Mutations in a minibinder designed against molybdopterin converting factor subunit 1

The starting design was a 93-residue minibinder that rested its second and third helices on the target, subunit 1 of an archaeal molybdopterin converting factor. Every structure and effect on binding described here was a computational prediction, not a measurement.

Target sequence: MVTVKFFASFREKIGKSEIKLSTGGETTVENVIEALEKKIPGLKKLIAEGNAVVALNEEVAAEDAVVKEGDEIAIFPPVSGGCRHD

Starting binder sequence: QNILEQLANRFRRLLRRALGGRPLSVDAISQIMFSAALELAAENGGRDLNLLIRFAIRFAEKFEATGDEDKIDEILEEVQEEVEEEEAAELSQ

Predicted structure:
């Protein structure tokens, strides 16, 4: 299982602090986000609009970072007061 | 002096300014921490990015569990001790 945690405005908007995913083996951050989109429709849009930072085991991670069994992913927005018009 | 103390102090300053305007939700307070960490990392040329993010994530986990503003200073101290201890252990391996 991989644990994905949502913080701050993402936690509020999604209505959950975490979700656990079965990945069937090694995957990537990008693939985890695709799997999350299926469970939380609109998540990718929230991530894009919020300029989300994605951390893997408490370190900022790229889309192609390898995700393994037992890993933790944190998703959080980079700025407070991001209530600007788009 | 150290970077984690700088983050904690920046967070406190930003929190005081924000609270002076109106009450904040638990999630808005956590947002201030993440913003403070990324701002400080950017000012530092990206050097301590992962350390600052570790601190911010640990703070948000503990704070969001109860939402208790009276515990903020306690949580800041606890997280700093945890992260510094882990850093010291990593260096000694």

Binder Phe34, Ile53, Ile57 and Ala60 covered a nonpolar patch formed by target Phe7 and Phe76. Helix 2 also followed the target loop from Pro77 to Ser80, while helix 3 formed salt bridges with target Lys5, Arg11 and Glu58. The starting design served as the initial running best.

The predicted outcome of Arg54Tyr, in helix 3, was a large loss of binding. Tyrosine still lay against target Glu58 but could not form arginine's salt bridge, suggesting that this acidic site needed a positive partner.

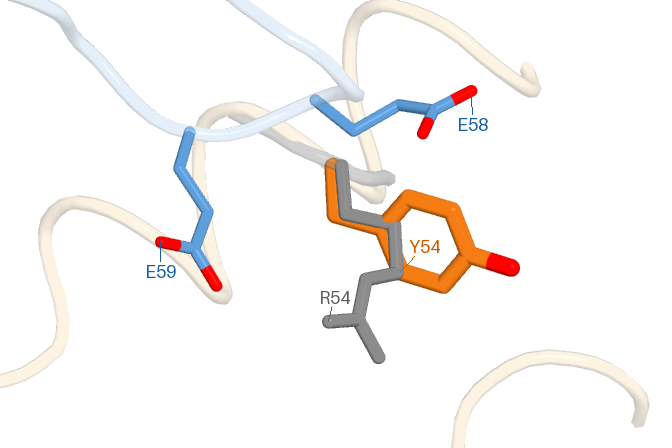
Arg54Tyr beside target Glu58 and Glu59, with the old side chain gray, the new one orange and target residues blue. The close-ups each come from a single predicted structure, whose polar contacts are dashed; the text counts only contacts that most of the models share.

Against the running best, the loop mutation Gly67Glu likely tied on predicted binding. Glycine had no steady target contact, and glutamate only grazed target Arg11, apparently too little to matter. The mutation was not kept.

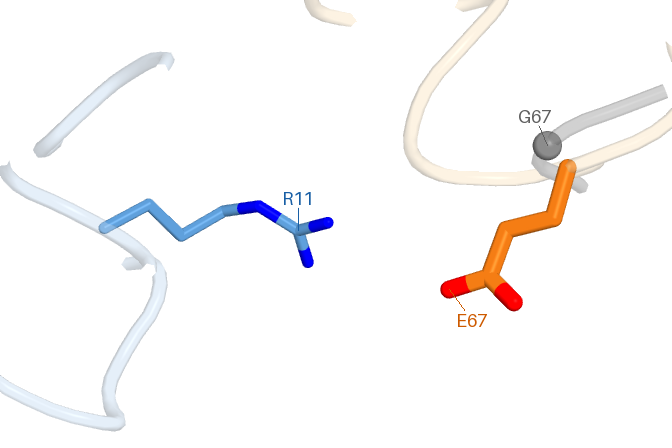
Gly67Glu near target Arg11.

The candidate with Val26Glu in helix 2 and Ile53Arg in helix 3 was predicted to bind far less tightly. No reliable pose emerged. Binder Val26 had only brushed target Arg11, whereas Ile53 had packed on target Phe76, so placing a charge on that nonpolar patch was the more plausible cause.

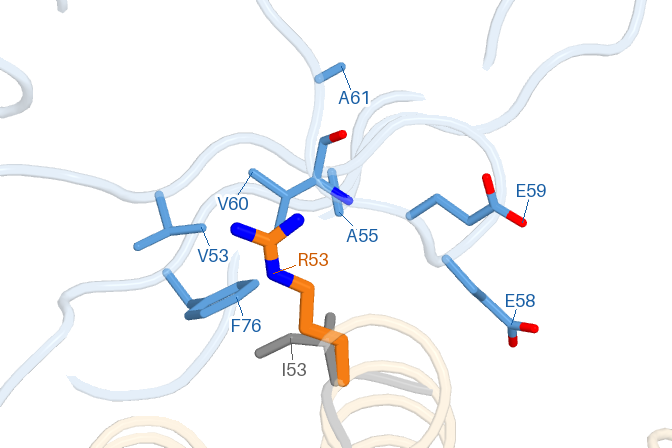
Ile53Arg laid onto the earlier pose, near target Glu58, Val60 and Phe76.

Together, Asp27Asn and Ser30Gln in helix 2 and Ala65Lys in helix 3 made the binder stickier in the model, and this candidate became the running best. Asparagine traded a salt bridge with target Arg11 for a hydrogen bond and removed a negative charge beside target Glu12. The longer glutamine kept serine's contact with target Ala8, hydrogen-bonded to its backbone and reached target Phe7. Binder position 65 stayed off the interface. No single mutation could be credited.

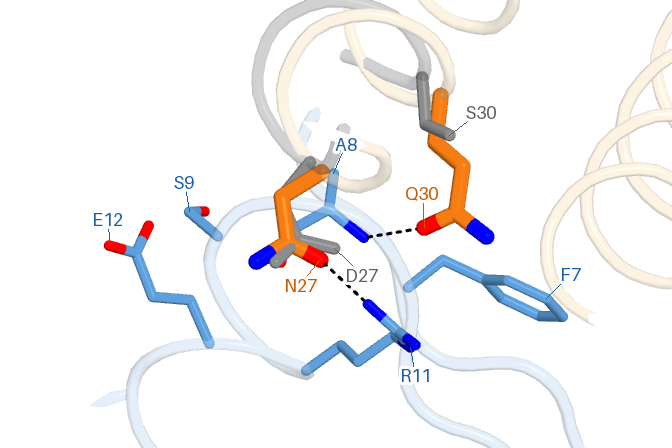
Asp27Asn and Ser30Gln beside target Phe7, Ala8, Arg11 and Glu12.

With Gln31Gly in helix 2, the target was expected to be held more tightly, and the mutation was carried forward. Glutamine had pressed against target Ala8, Pro77 and Ser80, while glycine scarcely touched Ala8. Although glycine usually destabilizes a helix, removing the side chain may have relieved crowding against the target.

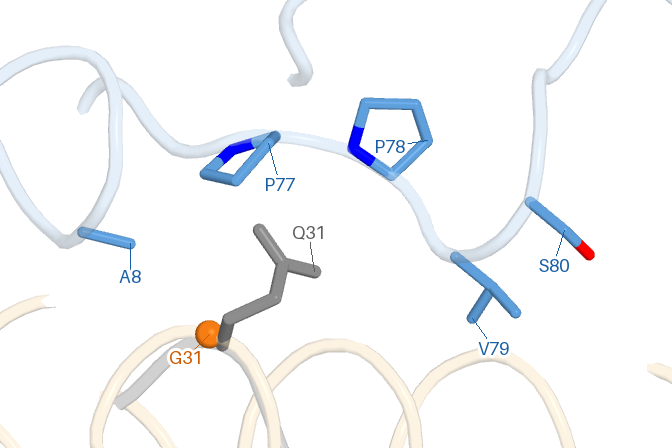
Gln31Gly between target Ala8 and the Pro77 to Ser80 loop.

Given Ser35Leu in helix 2, the model expected diminished binding. Serine had lightly touched target Pro78 and Val79, and leucine packed against target Val79 and Ser80. The added contact did not help, perhaps because this loop suited a small, polar neighbor.

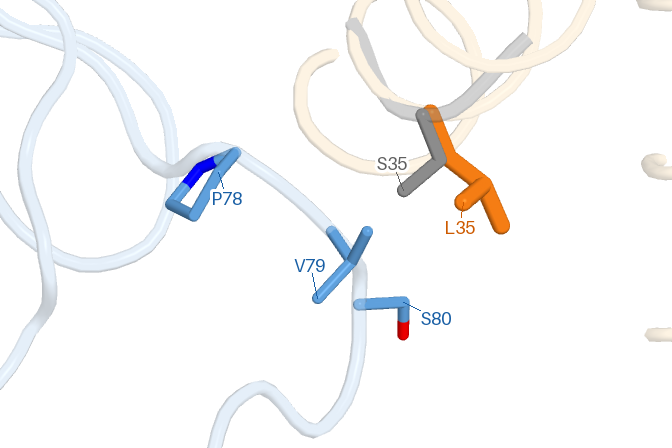
Ser35Leu beside target Pro78, Val79 and Ser80.

The computed outcome of Leu4Tyr in helix 1 with Leu38Phe in helix 2 was a gain in binding, making this candidate the running best. Leucine at binder position 38 had rested on target Pro78 and Val79. Phenylalanine kept Pro78 and reached target Val53 and Phe76, extending the nonpolar packing. It was the likelier contributor, since binder position 4 had no steady target contact, but it was not tested alone.

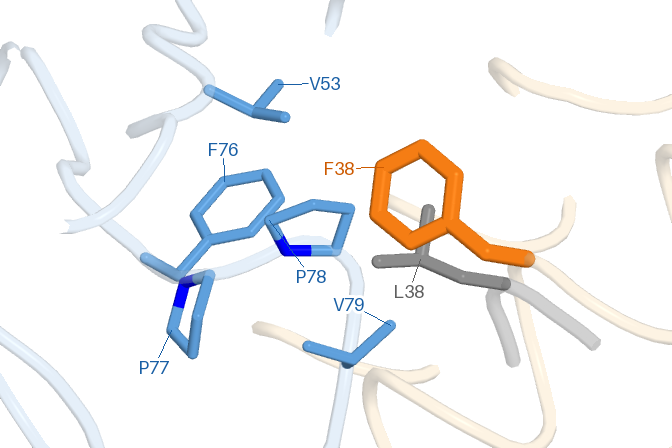
Leu38Phe against target Val53, Phe76 and Pro78.

Against the running best, Gly31His, Leu49Val and Arg54Tyr likely lost heavily on predicted binding. The complex could not be placed with confidence. Histidine returned bulk to helix 2, valine shortened a helix 3 side chain that had lain on target Val60, and tyrosine removed the charge paired with target Glu58 and Glu59. Arg54Tyr had already been costly alone.

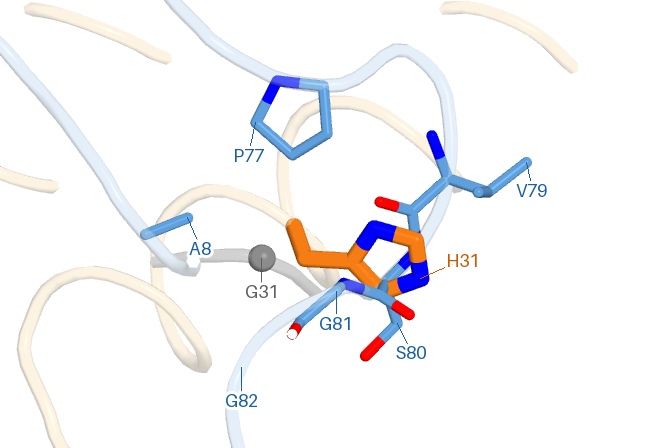
Gly31His laid onto the earlier pose, near target Ala8, Pro77 and Ser80.

The candidate carrying Gly31Ala and Ile57Thr was predicted to bind much less tightly. Alanine, like glycine, only grazed target Ala8. Binder Ile57, in helix 3, had nestled among target Phe7, Glu58, Ala74 and Phe76, and the smaller, polar threonine hardly reached them. This loosened packing probably explained much of the loss.

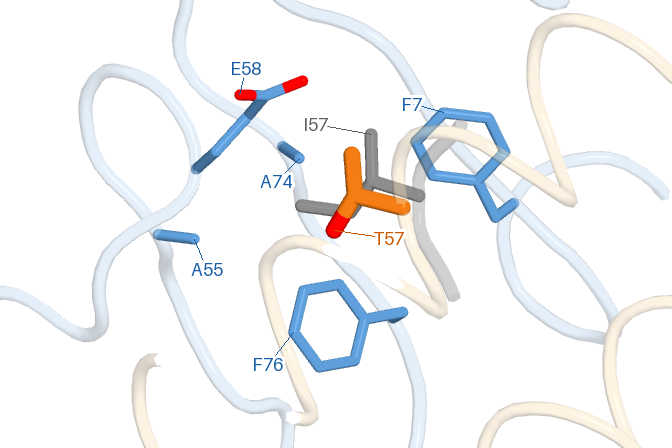
Ile57Thr among target Phe7, Glu58, Ala74 and Phe76.

In the model, Phe34His, Phe38Val and Arg54Lys rendered the binder far less sticky. In helix 2, histidine retained target Phe76 and hydrogen-bonded to the target Pro77 backbone but gave up target Phe7, while valine lost all steady target contact. Lysine, despite its charge, did not reproduce arginine's salt bridges to target Glu58 and Glu59. Any of these changes could have contributed.

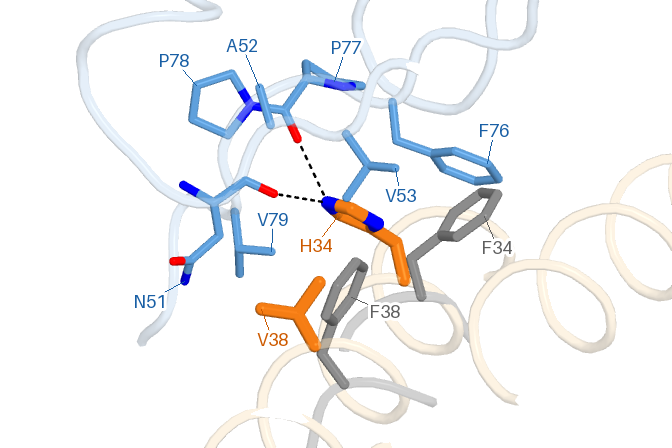
Phe34His and Phe38Val near target Val53, Phe76, Pro77 and Pro78.

With Val26Asp and Phe34Leu, the target was expected to be held far more weakly. Aspartate lost only valine's glancing contact with target Arg11. Leucine stayed on target Phe76 but, like histidine, missed target Phe7, suggesting that phenylalanine's large nonpolar ring was needed to span both.

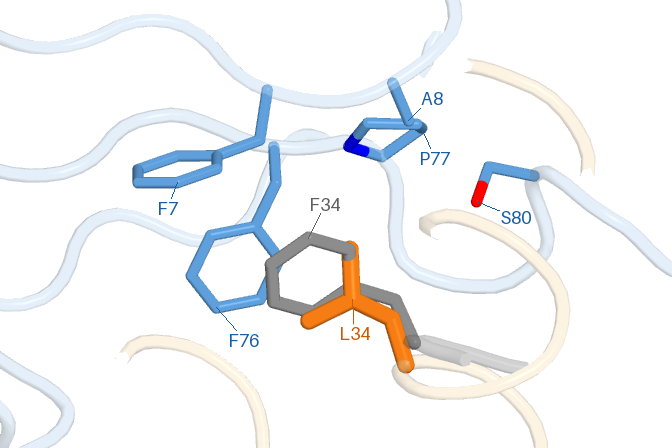
Phe34Leu near target Phe7 and Phe76.

Given Phe38Leu, Ala60Phe and Glu61Gln, the model expected greatly diminished binding. Leucine no longer reached target Phe76. In helix 3, phenylalanine met target Phe7 as alanine had, with much more bulk to accommodate. Glutamine removed a negative charge near target Glu58 and Glu72 but forfeited the salt bridge to target Lys5. The effects could not be separated.

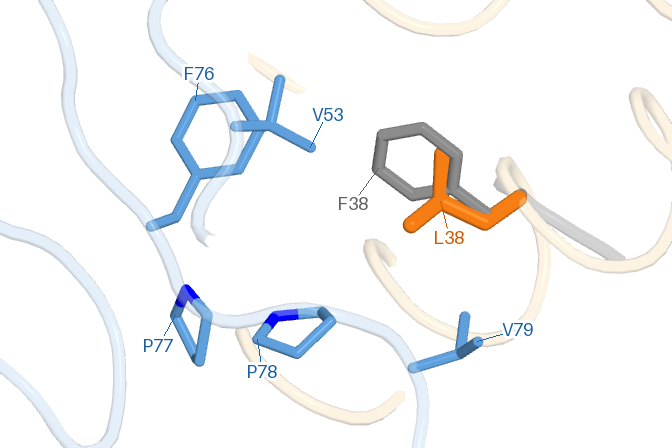
Phe38Leu near target Val53, Phe76, Pro78 and Val79.

The predicted outcome of Ala28Phe, Ile32Gln and Ile53Thr was no real change in binding, so none was kept. In helix 2, phenylalanine made new contact with target Cys83 and Arg84, and glutamine hydrogen-bonded to target Ser80, which isoleucine had merely brushed. Threonine retained target Phe76 and added target Val60. Binder position 53 seemed to tolerate a smaller branched residue, although gains and losses may have cancelled.

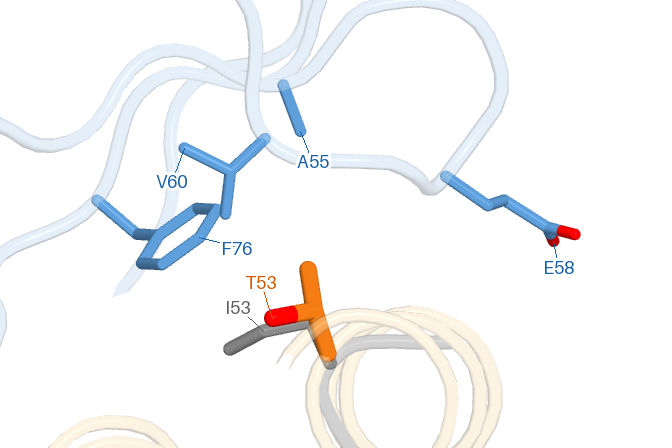
Ile53Thr beside target Val60 and Phe76.

Against the running best, Ser25Ala with Glu64Lys likely lost on predicted binding. Binder position 25, in a loop, had no steady target contact either way. In helix 3, glutamate had formed a salt bridge with target Arg11, whereas lysine only skimmed Arg11 and target Ser17. The charge reversal was the probable cause.

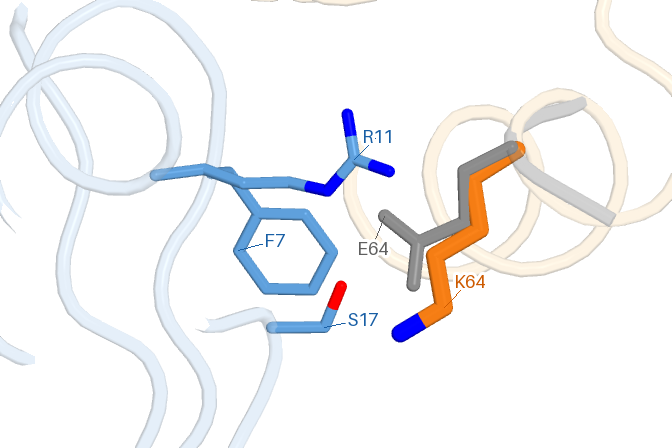
Glu64Lys near target Arg11 and Ser17.

The candidate combining Gln30Asp, Ile32Ser and Ile57Asn was predicted to bind far less tightly. With no dependable pose, its contacts were unknown. Aspartate was shorter than the glutamine that had reached target Phe7 and Ala8, and asparagine put a polar group where isoleucine had packed on target Phe7 and Phe76. Binder Ile32 had been peripheral.

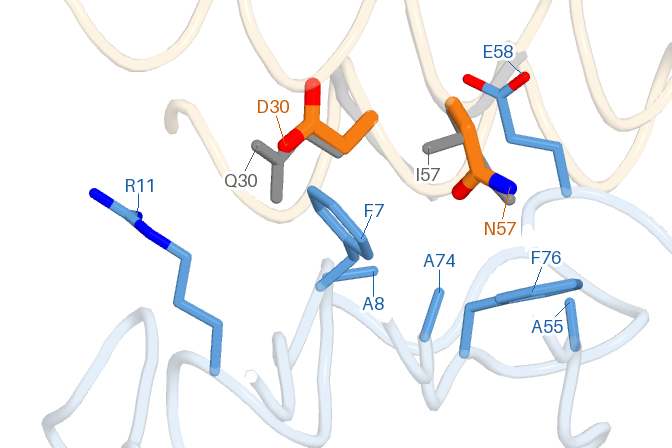
Ile57Asn and Gln30Asp laid onto the earlier pose, near target Phe7, Ala8 and Phe76.

In the model, Gly31Met with Ile53Met left the binder much less sticky. Methionine at binder position 31 pressed on target Ala8, Pro77 and Ser80, as glutamine once had. At position 53 it kept target Phe76 and added target Val60. Binder Arg54 meanwhile lost its salt bridge to target Glu58, so the longer side chains may have disturbed the fit.

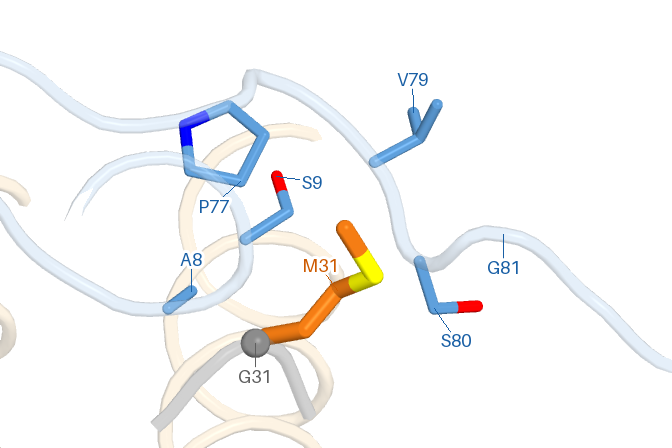
Gly31Met near target Ala8, Pro77 and Ser80.

With Arg54Tyr, Ile57Leu and Arg58Ile, all in helix 3, the target was expected to be held far more weakly. The pose was too uncertain to interpret. Both arginines that had paired with target Glu58 were gone, which could explain the loss without implicating leucine.

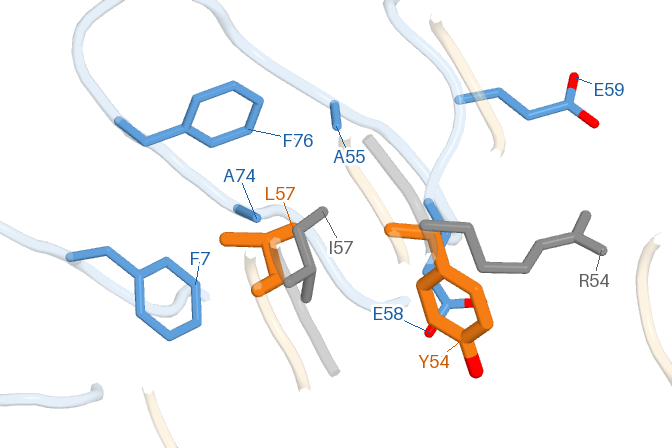
Ile57Leu and Arg54Tyr laid onto the earlier pose, near target Phe7, Glu58, Glu59 and Phe76.

The best design overall carried Leu4Tyr, Asp27Asn, Ser30Gln, Gln31Gly, Leu38Phe and Ala65Lys. Its interface was modelled with confidence, and its predicted binding was far better than that of the starting design.

Final binder sequence: QNIYEQLANRFRRLLRRALGGRPLSVNAIQGIMFSAAFELAAENGGRDLNLLIRFAIRFAEKFEKTGDEDKIDEILEEVQEEVEEEEAAELSQ

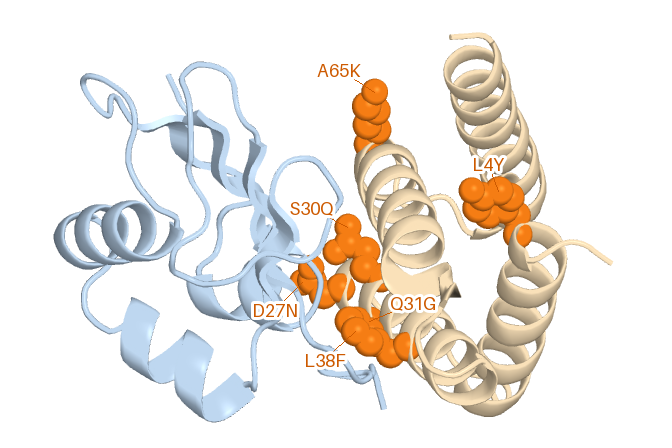
The final complex, with the target pale blue, the binder pale orange and side chains that differ from the start as orange spheres.

The predictions favored close nonpolar packing on target Phe7 and Phe76, carried by binder Phe34, Phe38 and Ile57 and supported by Ile53 and Ala60. Around this core they favored complementary charges, with binder Arg54 and Arg58 facing target Glu58, and binder Glu61 and Glu64 facing target Lys5 and Arg11. Neutral amides at binder positions 27 and 30 appeared to suit the region around target Ala8 and Glu12, while glycine at 31 and serine at 35 left room for the target's Pro77 to Ser80 loop.

The predictions argued against bulk at binder positions 31 and 35, smaller or more polar residues at 34, 38 and 57, replacing Arg54, and reversing the charge at 64. Only the preferences at 31, 35 and 54 were supported by single mutations, and the rest were inferred from combined changes or modelled contacts.